Mutating an antibody Fv against GlpE

A helical phenylalanine, with a glutamate one turn away, marks this site on the thiosulfate sulfurtransferase GlpE from Gammaproteobacteria. All structures and binding outcomes here are computed, and none has been measured.

Target: METFTEITPEQAFELVENEGGTLCDIRDARRYAYSHAQEAFHLTNESYGHLLDEVDYDEPLIIMCYHGVSSRNTAQFLVEQGFEQVYSVKGGFDGWVHAGLPIETAY

Starting Fv: VH: EVQLVESGGGLVKPGGSLRLSCAASGFTFSIYALNWVRQAPGKGLEWVGRIMIKKKGGPTDYAAPVKGRFTISRDDSKNTLYLQMNSLKSEDTAVYYCTTMFFVNFGLSITYYWGQGTLVTVSS VL: QSVLTQPPSVSGAPGQRVTISCTGSSSNIGGYPFLYWYQQLPGTAPKLIIYGNSNRQSGVPDRFSASKSGPSASLAITGLQAEDEADYYCQSYGSSLSSGLVFGTGTKVTVL

Computed backbone of the complex, before any changes:
């Protein structure tokens, strides 16, 4: 069965650092701009085409929302588009922050 | 506004061929995978096949009943999906829909957009 | 065998509650993270009403609700209205990406 995998923020960080994974943040522009995971790509309807230019189908693609719920729907959408390694981050950006992982801020 | 409009349906004899089209508008067609789904009169929905985006090489997958007889293609320059149906059988009689999974509201929700369908009747 | 089984029909009077079951195998519906529900009004294309097991699509009344537990799922319609008379389909995925979309057998809802 082809579907996404749910992973912890720590596992997502390891995929980004060690496996060439691309971390995507699907939160709204204000939340993303204020603070987001280090190097997170802001995935929107408008940026989706750019993501396809940058990520090959066999590379890890990690989807993050704020609490890890809505990112599951986006992850399944990407599986249906043919991405082979799709992940959703348990606990989302909130979990990422509580795990002490690197962030970028506008302030 | 997103629209999918199927065309090319009609009456055809068993063993014949038809080519269906699905014209898309209101979104960037080239970056979405697309499906054909059919519905025989008075029956349920049945997946026919899917084509992925050309960046992945445009691979296609087919349901067992149509494999080897139907061919899905896409022309991204015309925003059009095609279904070439060969060696048609009476059991291929159905309304044919194109549909695509699409996410909206900045990834907060998803939907499937559907065309209104085109009827194919295979009868002697 | 990728089959999602629904009752062929259910009926209710206006104002009543009806439920539609959708049952697969543990390798089908039980192994999938999400299930979708469609409403098909007579003579029209299917319309997605529920995504991600329980999320109502925009514009769908809150009298529609859905849930999934393992290989079983259900759609409930409370406060049944004449406009709810339609065919309803659940949908999941096959055993692999190449197996495509798998639809339930369909349920006709009749408003008495």

Numbering runs sequentially along each chain. H: and L: mark the binder's heavy and light chains, and unprefixed residues are the target's.

At the start, H:Tyr32, H:Met101 and H:Phe103 surround that phenylalanine, Phe77. The heavy chain also covers Tyr48 and Leu52, while the light chain lies across Phe4, Asn73, Gln76 and Glu80.

The first mutant is H:Met101→Leu + H:Ile110→Leu, both in CDR-H3. The methionine rests on Phe77 and Glu80, and the isoleucine grazes Asn73. Following these mutations, the binder is predicted to bind more tightly, and it becomes the current lead. H:Leu101 keeps the same partners, while H:Leu110 settles against Asn73 and Phe77. Closer packing on this helix may explain the gain, though neither mutation is isolated.

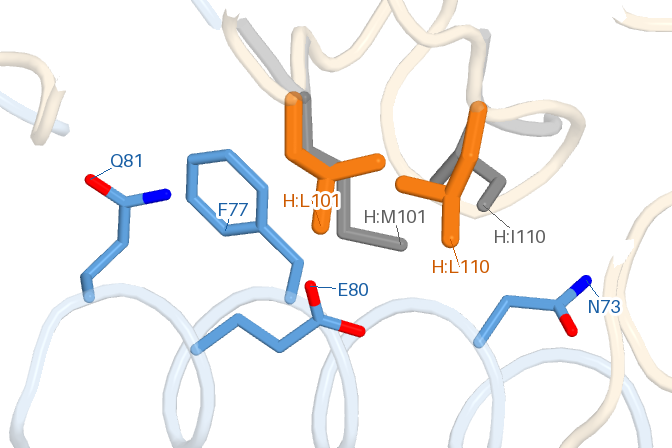
H:Met101→Leu + H:Ile110→Leu near Asn73, Phe77 and Glu80, with old side chains gray, new ones orange and target residues blue. In every panel, a dashed line is a polar contact in that particular model; some don't hold up in repeat predictions, and the text doesn't count them.

L:Gly52→Trp + L:Ser96→Ile changes a CDR-L2 glycine that brushes Asn73 and a CDR-L3 serine that brushes Glu2. This variant shows poorer predicted binding and is dropped. The tryptophan leans on Asn73, but H:Leu101 and L:Tyr36 lose interactions with Glu80, so the added bulk may shift the binder.

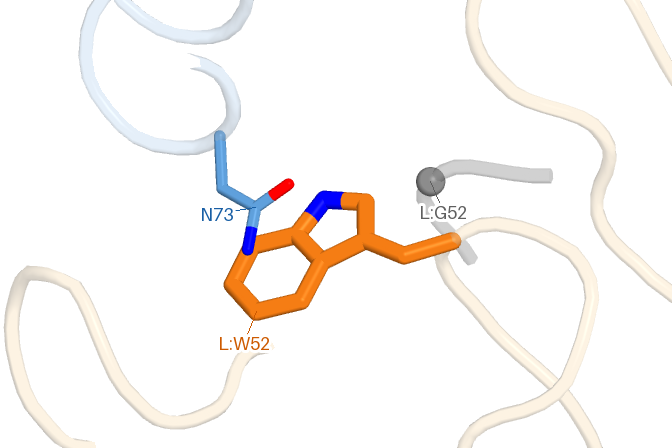
L:Gly52→Trp beside Asn73.

H:Leu101→Phe + L:Tyr93→Val replaces the leucine on Phe77 and Glu80 and a CDR-L3 tyrosine on Glu80. The modelled interface is plausibly as stable as before, and the current lead stays. Both replacements keep those contacts, suggesting some tolerance of size, although opposing effects could cancel.

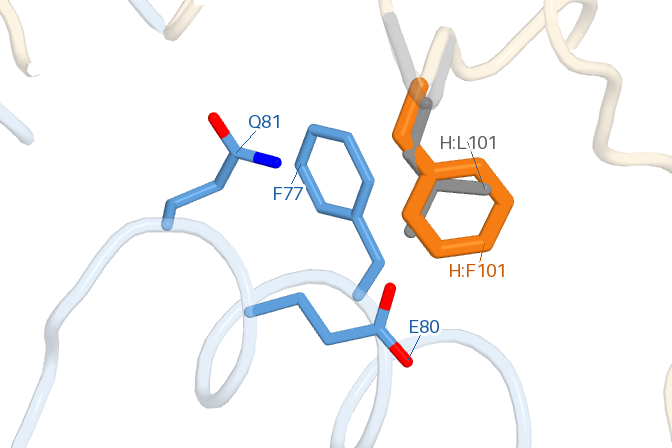
H:Leu101→Phe beside Phe77, Glu80 and Gln81.

H:Ile31→Asp alters a CDR-H1 residue lying against Tyr48 and Leu52. In this variant the predicted interaction is strengthened, making it the current lead. Aspartate touches the same pair, and neighboring H:Tyr32 gains contact with Tyr48. A smaller polar residue may suit this spot by leaving the tyrosine room to settle.

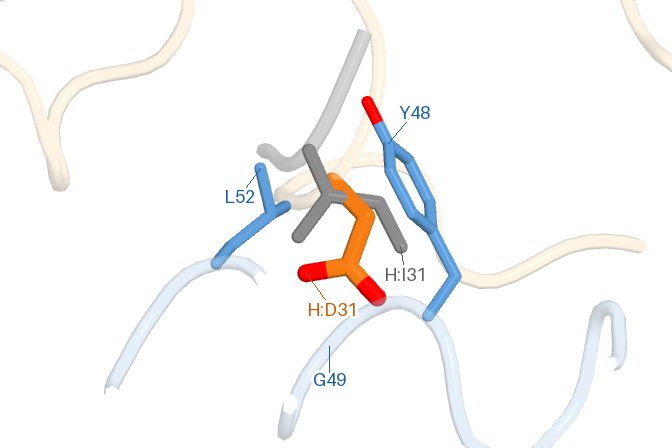
H:Ile31→Asp with Tyr48, Gly49 and Leu52.

L:Phe34→Tyr adds a hydroxyl to the CDR-L1 ring that meets Phe4, Asn73 and Gln76. Following this mutation, the binder is expected to bind about as tightly as the current lead, which is retained. Tyrosine hydrogen-bonds to Asn73 but leaves Phe4, perhaps an even trade.

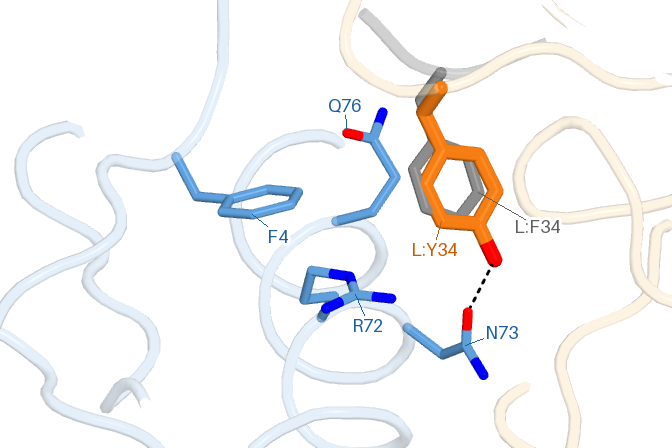
L:Phe34→Tyr among Phe4, Arg72, Asn73 and Gln76.

L:Gly52→Ala adds a methyl group where the glycine skims Asn73. The variant shows poorer computed binding and is set aside. Alanine also only skims Asn73, while distant H:Lys56 exchanges its bonds to Leu52, Val55 and Asp56 for one to the Gly82 backbone. As with tryptophan, a side chain here may disturb how the Fv sits.

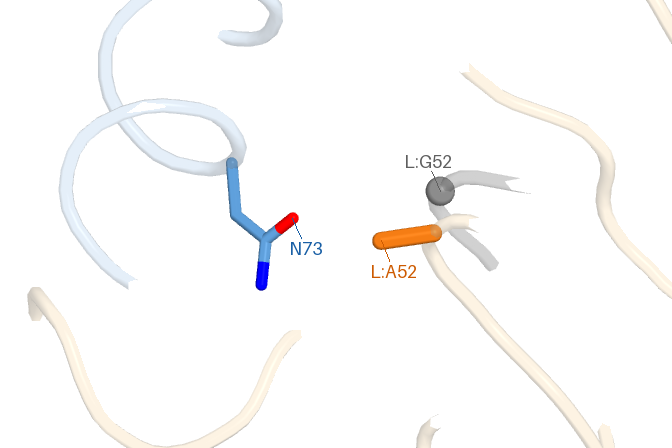
L:Gly52→Ala next to Asn73.

H:Val104→Ala + L:Tyr36→Glu changes a CDR-H3 valine just reaching Asn45 and a CDR-L1 tyrosine hydrogen-bonded to Glu80. The modelled interface is plausibly less stable, and neither mutation is kept. H:Ala104 makes a backbone hydrogen bond with Asn45, but L:Glu36 has no lasting contact, and H:Tyr112 also loses its bond to Glu80. Placing a like charge near Glu80 is a possible cause, though it is not tested alone.

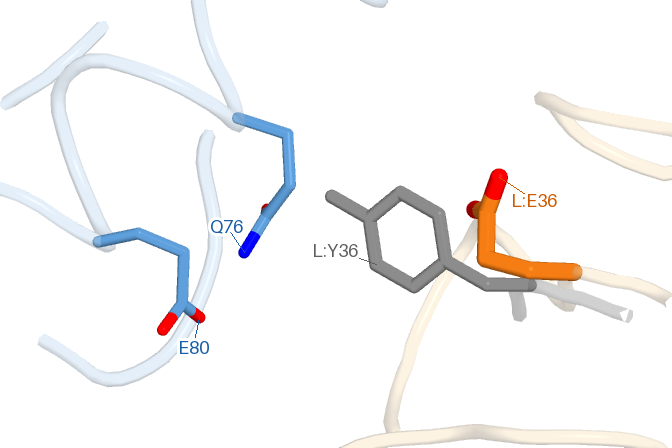
L:Tyr36→Glu with Gln76 and Glu80.

H:Ile53→Met + H:Asn105→Gln lengthens a CDR-H2 residue on Leu52 and a CDR-H3 residue making a backbone hydrogen bond with Asn45. The predicted interaction is preserved, and the current lead stands. Methionine still covers Leu52, while glutamine loses the bond. New packing of H:Lys55 and H:Lys56 against Leu52 may compensate.

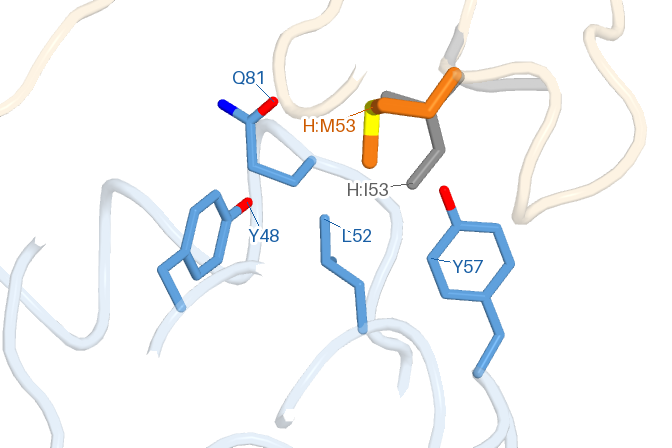
H:Ile53→Met near Tyr48, Leu52 and Tyr57.

H:Leu101→Tyr puts a phenol where leucine contacts Phe77 and Glu80. Following this mutation, the binder is predicted to bind less tightly, so leucine stays. Tyrosine touches both residues, but Glu80 loses its hydrogen bonds from H:Tyr112 and L:Tyr36. Since phenylalanine is tolerated here, albeit in a double mutant, the hydroxyl may be what crowds the glutamate's partners.

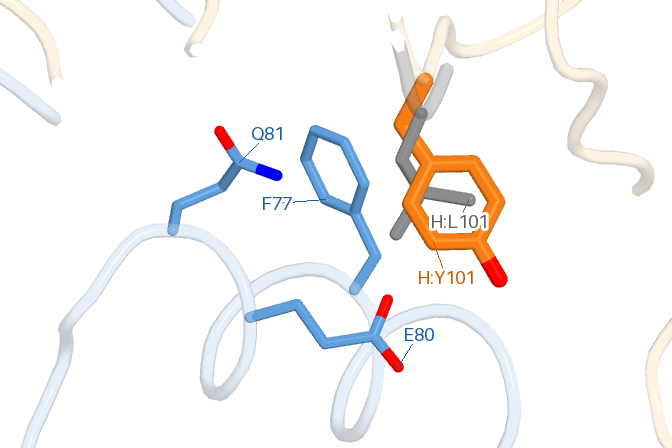
H:Leu101→Tyr beside Phe77, Glu80 and Gln81.

H:Lys55→Gly + L:Leu97→Met removes a CDR-H2 lysine bonded to Asp53 and the Gly49 backbone, and swaps a CDR-L3 leucine loosely touching Val79, Glu80 and Gly82. The variant shows essentially unchanged predicted binding and is not adopted. Glycine makes no persistent contact, while methionine lies against Glu2 with a backbone hydrogen bond, possibly offsetting the lost salt bridge.

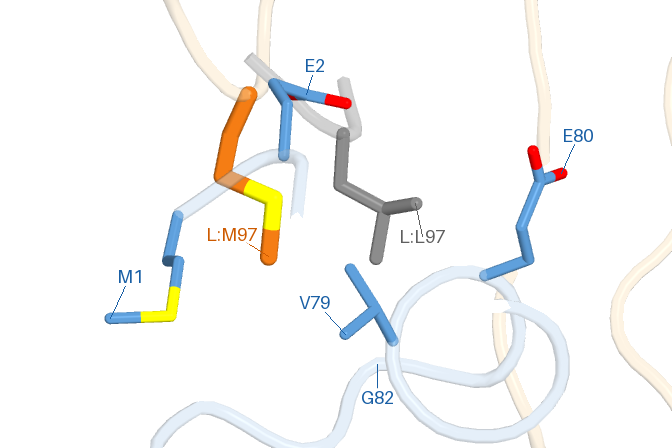
L:Leu97→Met near Met1, Glu2, Val79 and Glu80.

H:Lys55→Arg + H:Leu108→Met changes the same partner of Asp53, along with a CDR-H3 leucine grazing Ser70 and Asn73. The computed interface is plausibly as stable as before, leaving the current lead in place. Arginine keeps the salt bridge and trades the Gly49 bond for contact with Leu52, while methionine remains peripheral. Both swaps probably conserve the relevant chemistry.

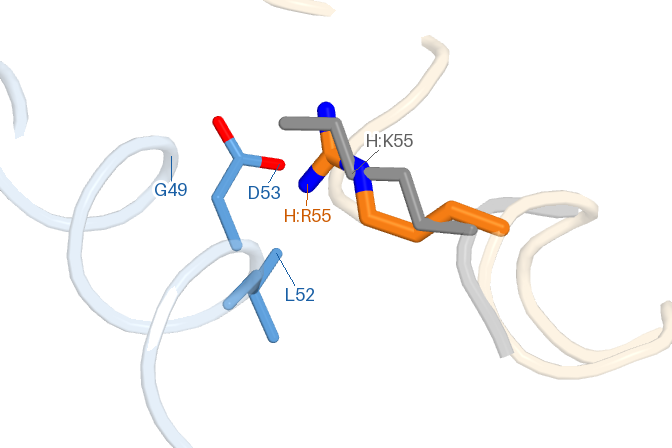
H:Lys55→Arg with Gly49, Leu52 and Asp53.

H:Leu101→Lys + L:Ser96→Pro replaces the leucine on Phe77 and Glu80 and a serine that now makes a backbone hydrogen bond with Glu2. In this variant the predicted interaction is strengthened, and both mutations enter the current lead. Lysine lies along Phe77 and forms a salt bridge with Glu80, whereas proline hardly reaches Glu2. H:Val104 and H:Phe106 gain backbone hydrogen bonds with Asn45 and Thr74, respectively. A hydrocarbon stem with a positive tip seems suited to a ring beside an acid, but this pair alone cannot assign credit.

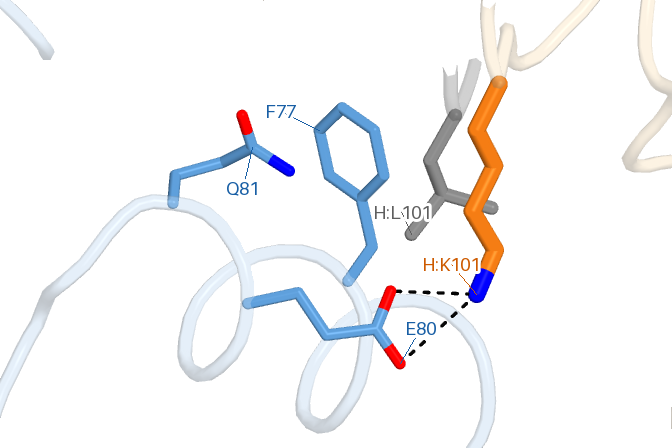
H:Leu101→Lys beside Phe77, Glu80 and Gln81.

H:Ala33→Leu + L:Ser99→Asn enlarges a CDR-H1 alanine at the fringe of Gln81 and a CDR-L3 serine with no stable contact. Following these mutations, the binder is expected to bind about as tightly as before, and neither is carried forward. Leucine presses against Gln81, apparently to little effect, and asparagine stays unengaged.

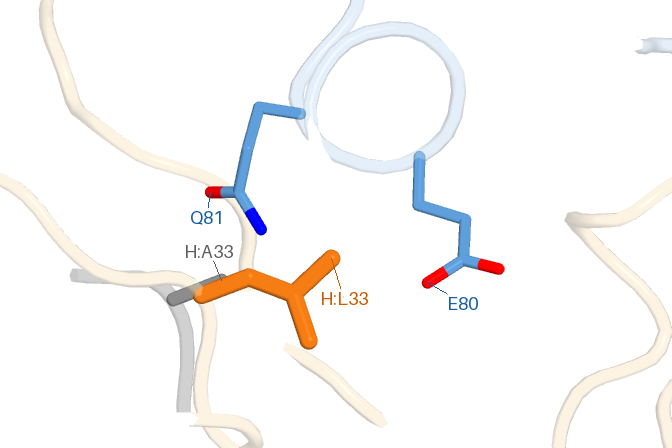
H:Ala33→Leu near Glu80 and Gln81.

H:Phe103→Pro + L:Tyr32→Phe changes a CDR-H3 ring covering Asn73, Thr74 and Phe77, and a CDR-L1 tyrosine that touches Met1 and Gln76 and hydrogen-bonds to Glu80. The variant shows much poorer predicted binding and is discarded. Proline gains a backbone bond with Asn45 but retains only Phe77 of the old partners, and L:Phe32 moves to Thr3. The backbone bonds of H:Val104 and H:Phe106 disappear. Lost aromatic packing, a reshaped loop and the missing hydroxyl could each contribute.

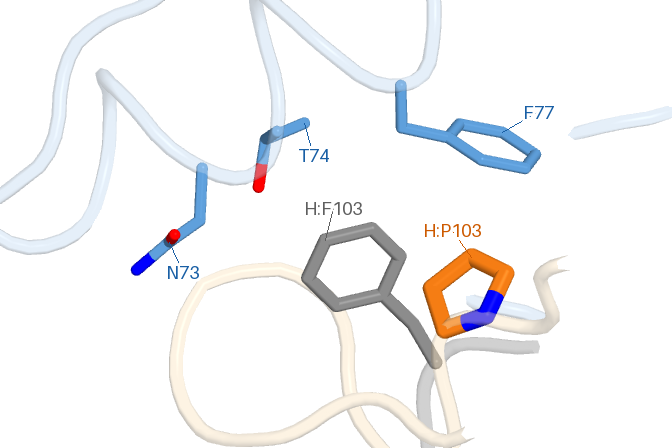
H:Phe103→Pro with Asn73, Thr74 and Phe77.

L:Phe34→Tyr recurs on the current lead, where the phenylalanine contacts Phe4, Arg72, Asn73 and Gln76. The modelled interface is plausibly far less stable, so phenylalanine stays. Tyrosine keeps the same neighbors, while H:Phe106 loses its Thr74 bond and L:Leu97 leaves Met1. These changes do not readily explain so large a drop. The earlier neutral result suggests that tolerance of the hydroxyl depends on the surrounding sequence.

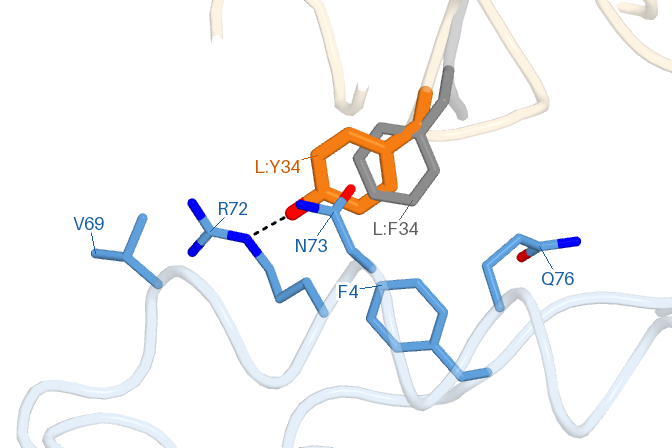
L:Phe34→Tyr among Phe4, Val69, Arg72, Asn73 and Gln76.

L:Pro33→Glu replaces a CDR-L1 proline resting on Phe4 and Gln76. The predicted interaction is weakened, and the mutant is dropped. Glutamate keeps Phe4 and forms a salt bridge with Arg72, but adjacent L:Tyr32 slips off Met1 and Gln76. Proline's hold on the loop's shape may be worth more than the new charge pair.

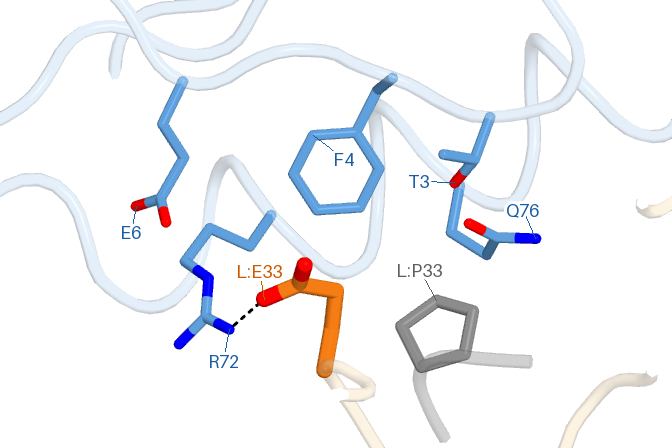
L:Pro33→Glu near Phe4, Arg72 and Gln76.

H:Lys101→Leu reverts the lysine spanning Phe77 and Glu80 while retaining L:Pro96. Following this mutation, the binder is predicted to bind less tightly, so lysine stays. Leucine touches both residues without a salt bridge, and the backbone bonds to Asn45 and Thr74 are lost. This isolates a benefit of lysine, probably through its charge, and leaves the proline's contribution uncertain.

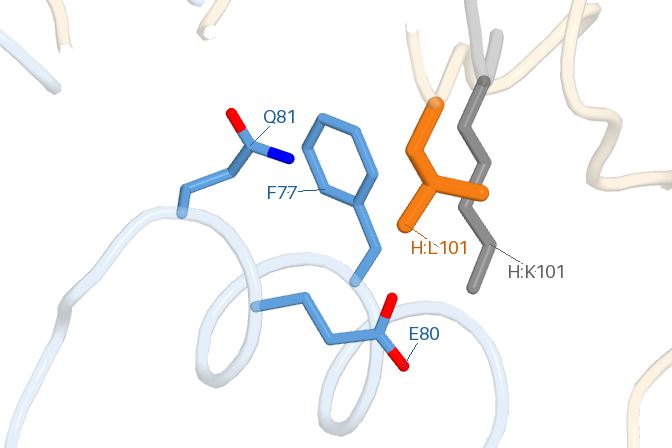
H:Lys101→Leu beside Phe77, Glu80 and Gln81.

The best design carries H:Ile31→Asp + H:Met101→Lys + H:Ile110→Leu + L:Ser96→Pro. It is predicted to bind far better than the start, with a confidently modelled interface.

Final Fv: VH: EVQLVESGGGLVKPGGSLRLSCAASGFTFSDYALNWVRQAPGKGLEWVGRIMIKKKGGPTDYAAPVKGRFTISRDDSKNTLYLQMNSLKSEDTAVYYCTTKFFVNFGLSLTYYWGQGTLVTVSS VL: QSVLTQPPSVSGAPGQRVTISCTGSSSNIGGYPFLYWYQQLPGTAPKLIIYGNSNRQSGVPDRFSASKSGPSASLAITGLQAEDEADYYCQSYGSPLSSGLVFGTGTKVTVL

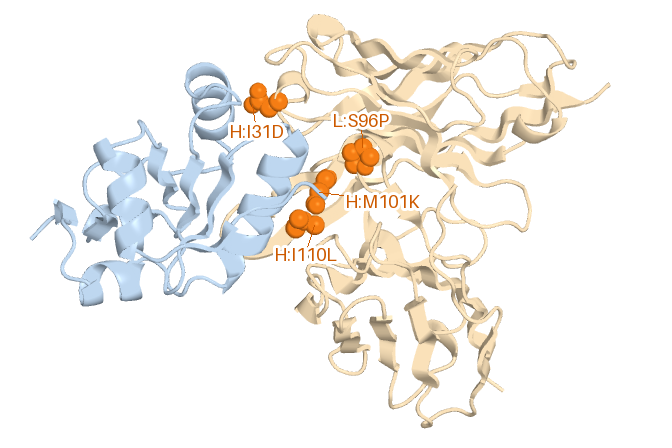
The whole final complex, with the target pale blue, the binder pale orange and side chains that differ from the start as orange spheres.

The predictions favor a binder that covers Phe77 while giving Glu80 a positive charge and hydrogen-bond donors. H:Lys101 reaches both residues, supported by H:Phe103 and H:Phe106 on Phe77 and by L:Tyr32 and L:Tyr93 on Glu80. Beside Tyr48 and Leu52, they prefer aspartate to isoleucine at H:31, with a hydrophobic side chain at H:53. Over Phe4 and Gln76, they favor rigid L:Pro33 and the plain ring of L:Phe34. H:33, H:55 and H:108 appear more permissive, though each is varied only in pairs.

The predictions argue against a side chain at L:52, tyrosine at H:101 or L:34, and giving up L:Pro33 for a salt bridge. Double mutants also caution against an acid at L:36, proline at H:103 and removing the hydroxyl of L:Tyr32. An added contact tends not to improve predicted binding when it costs Glu80 its polar partners.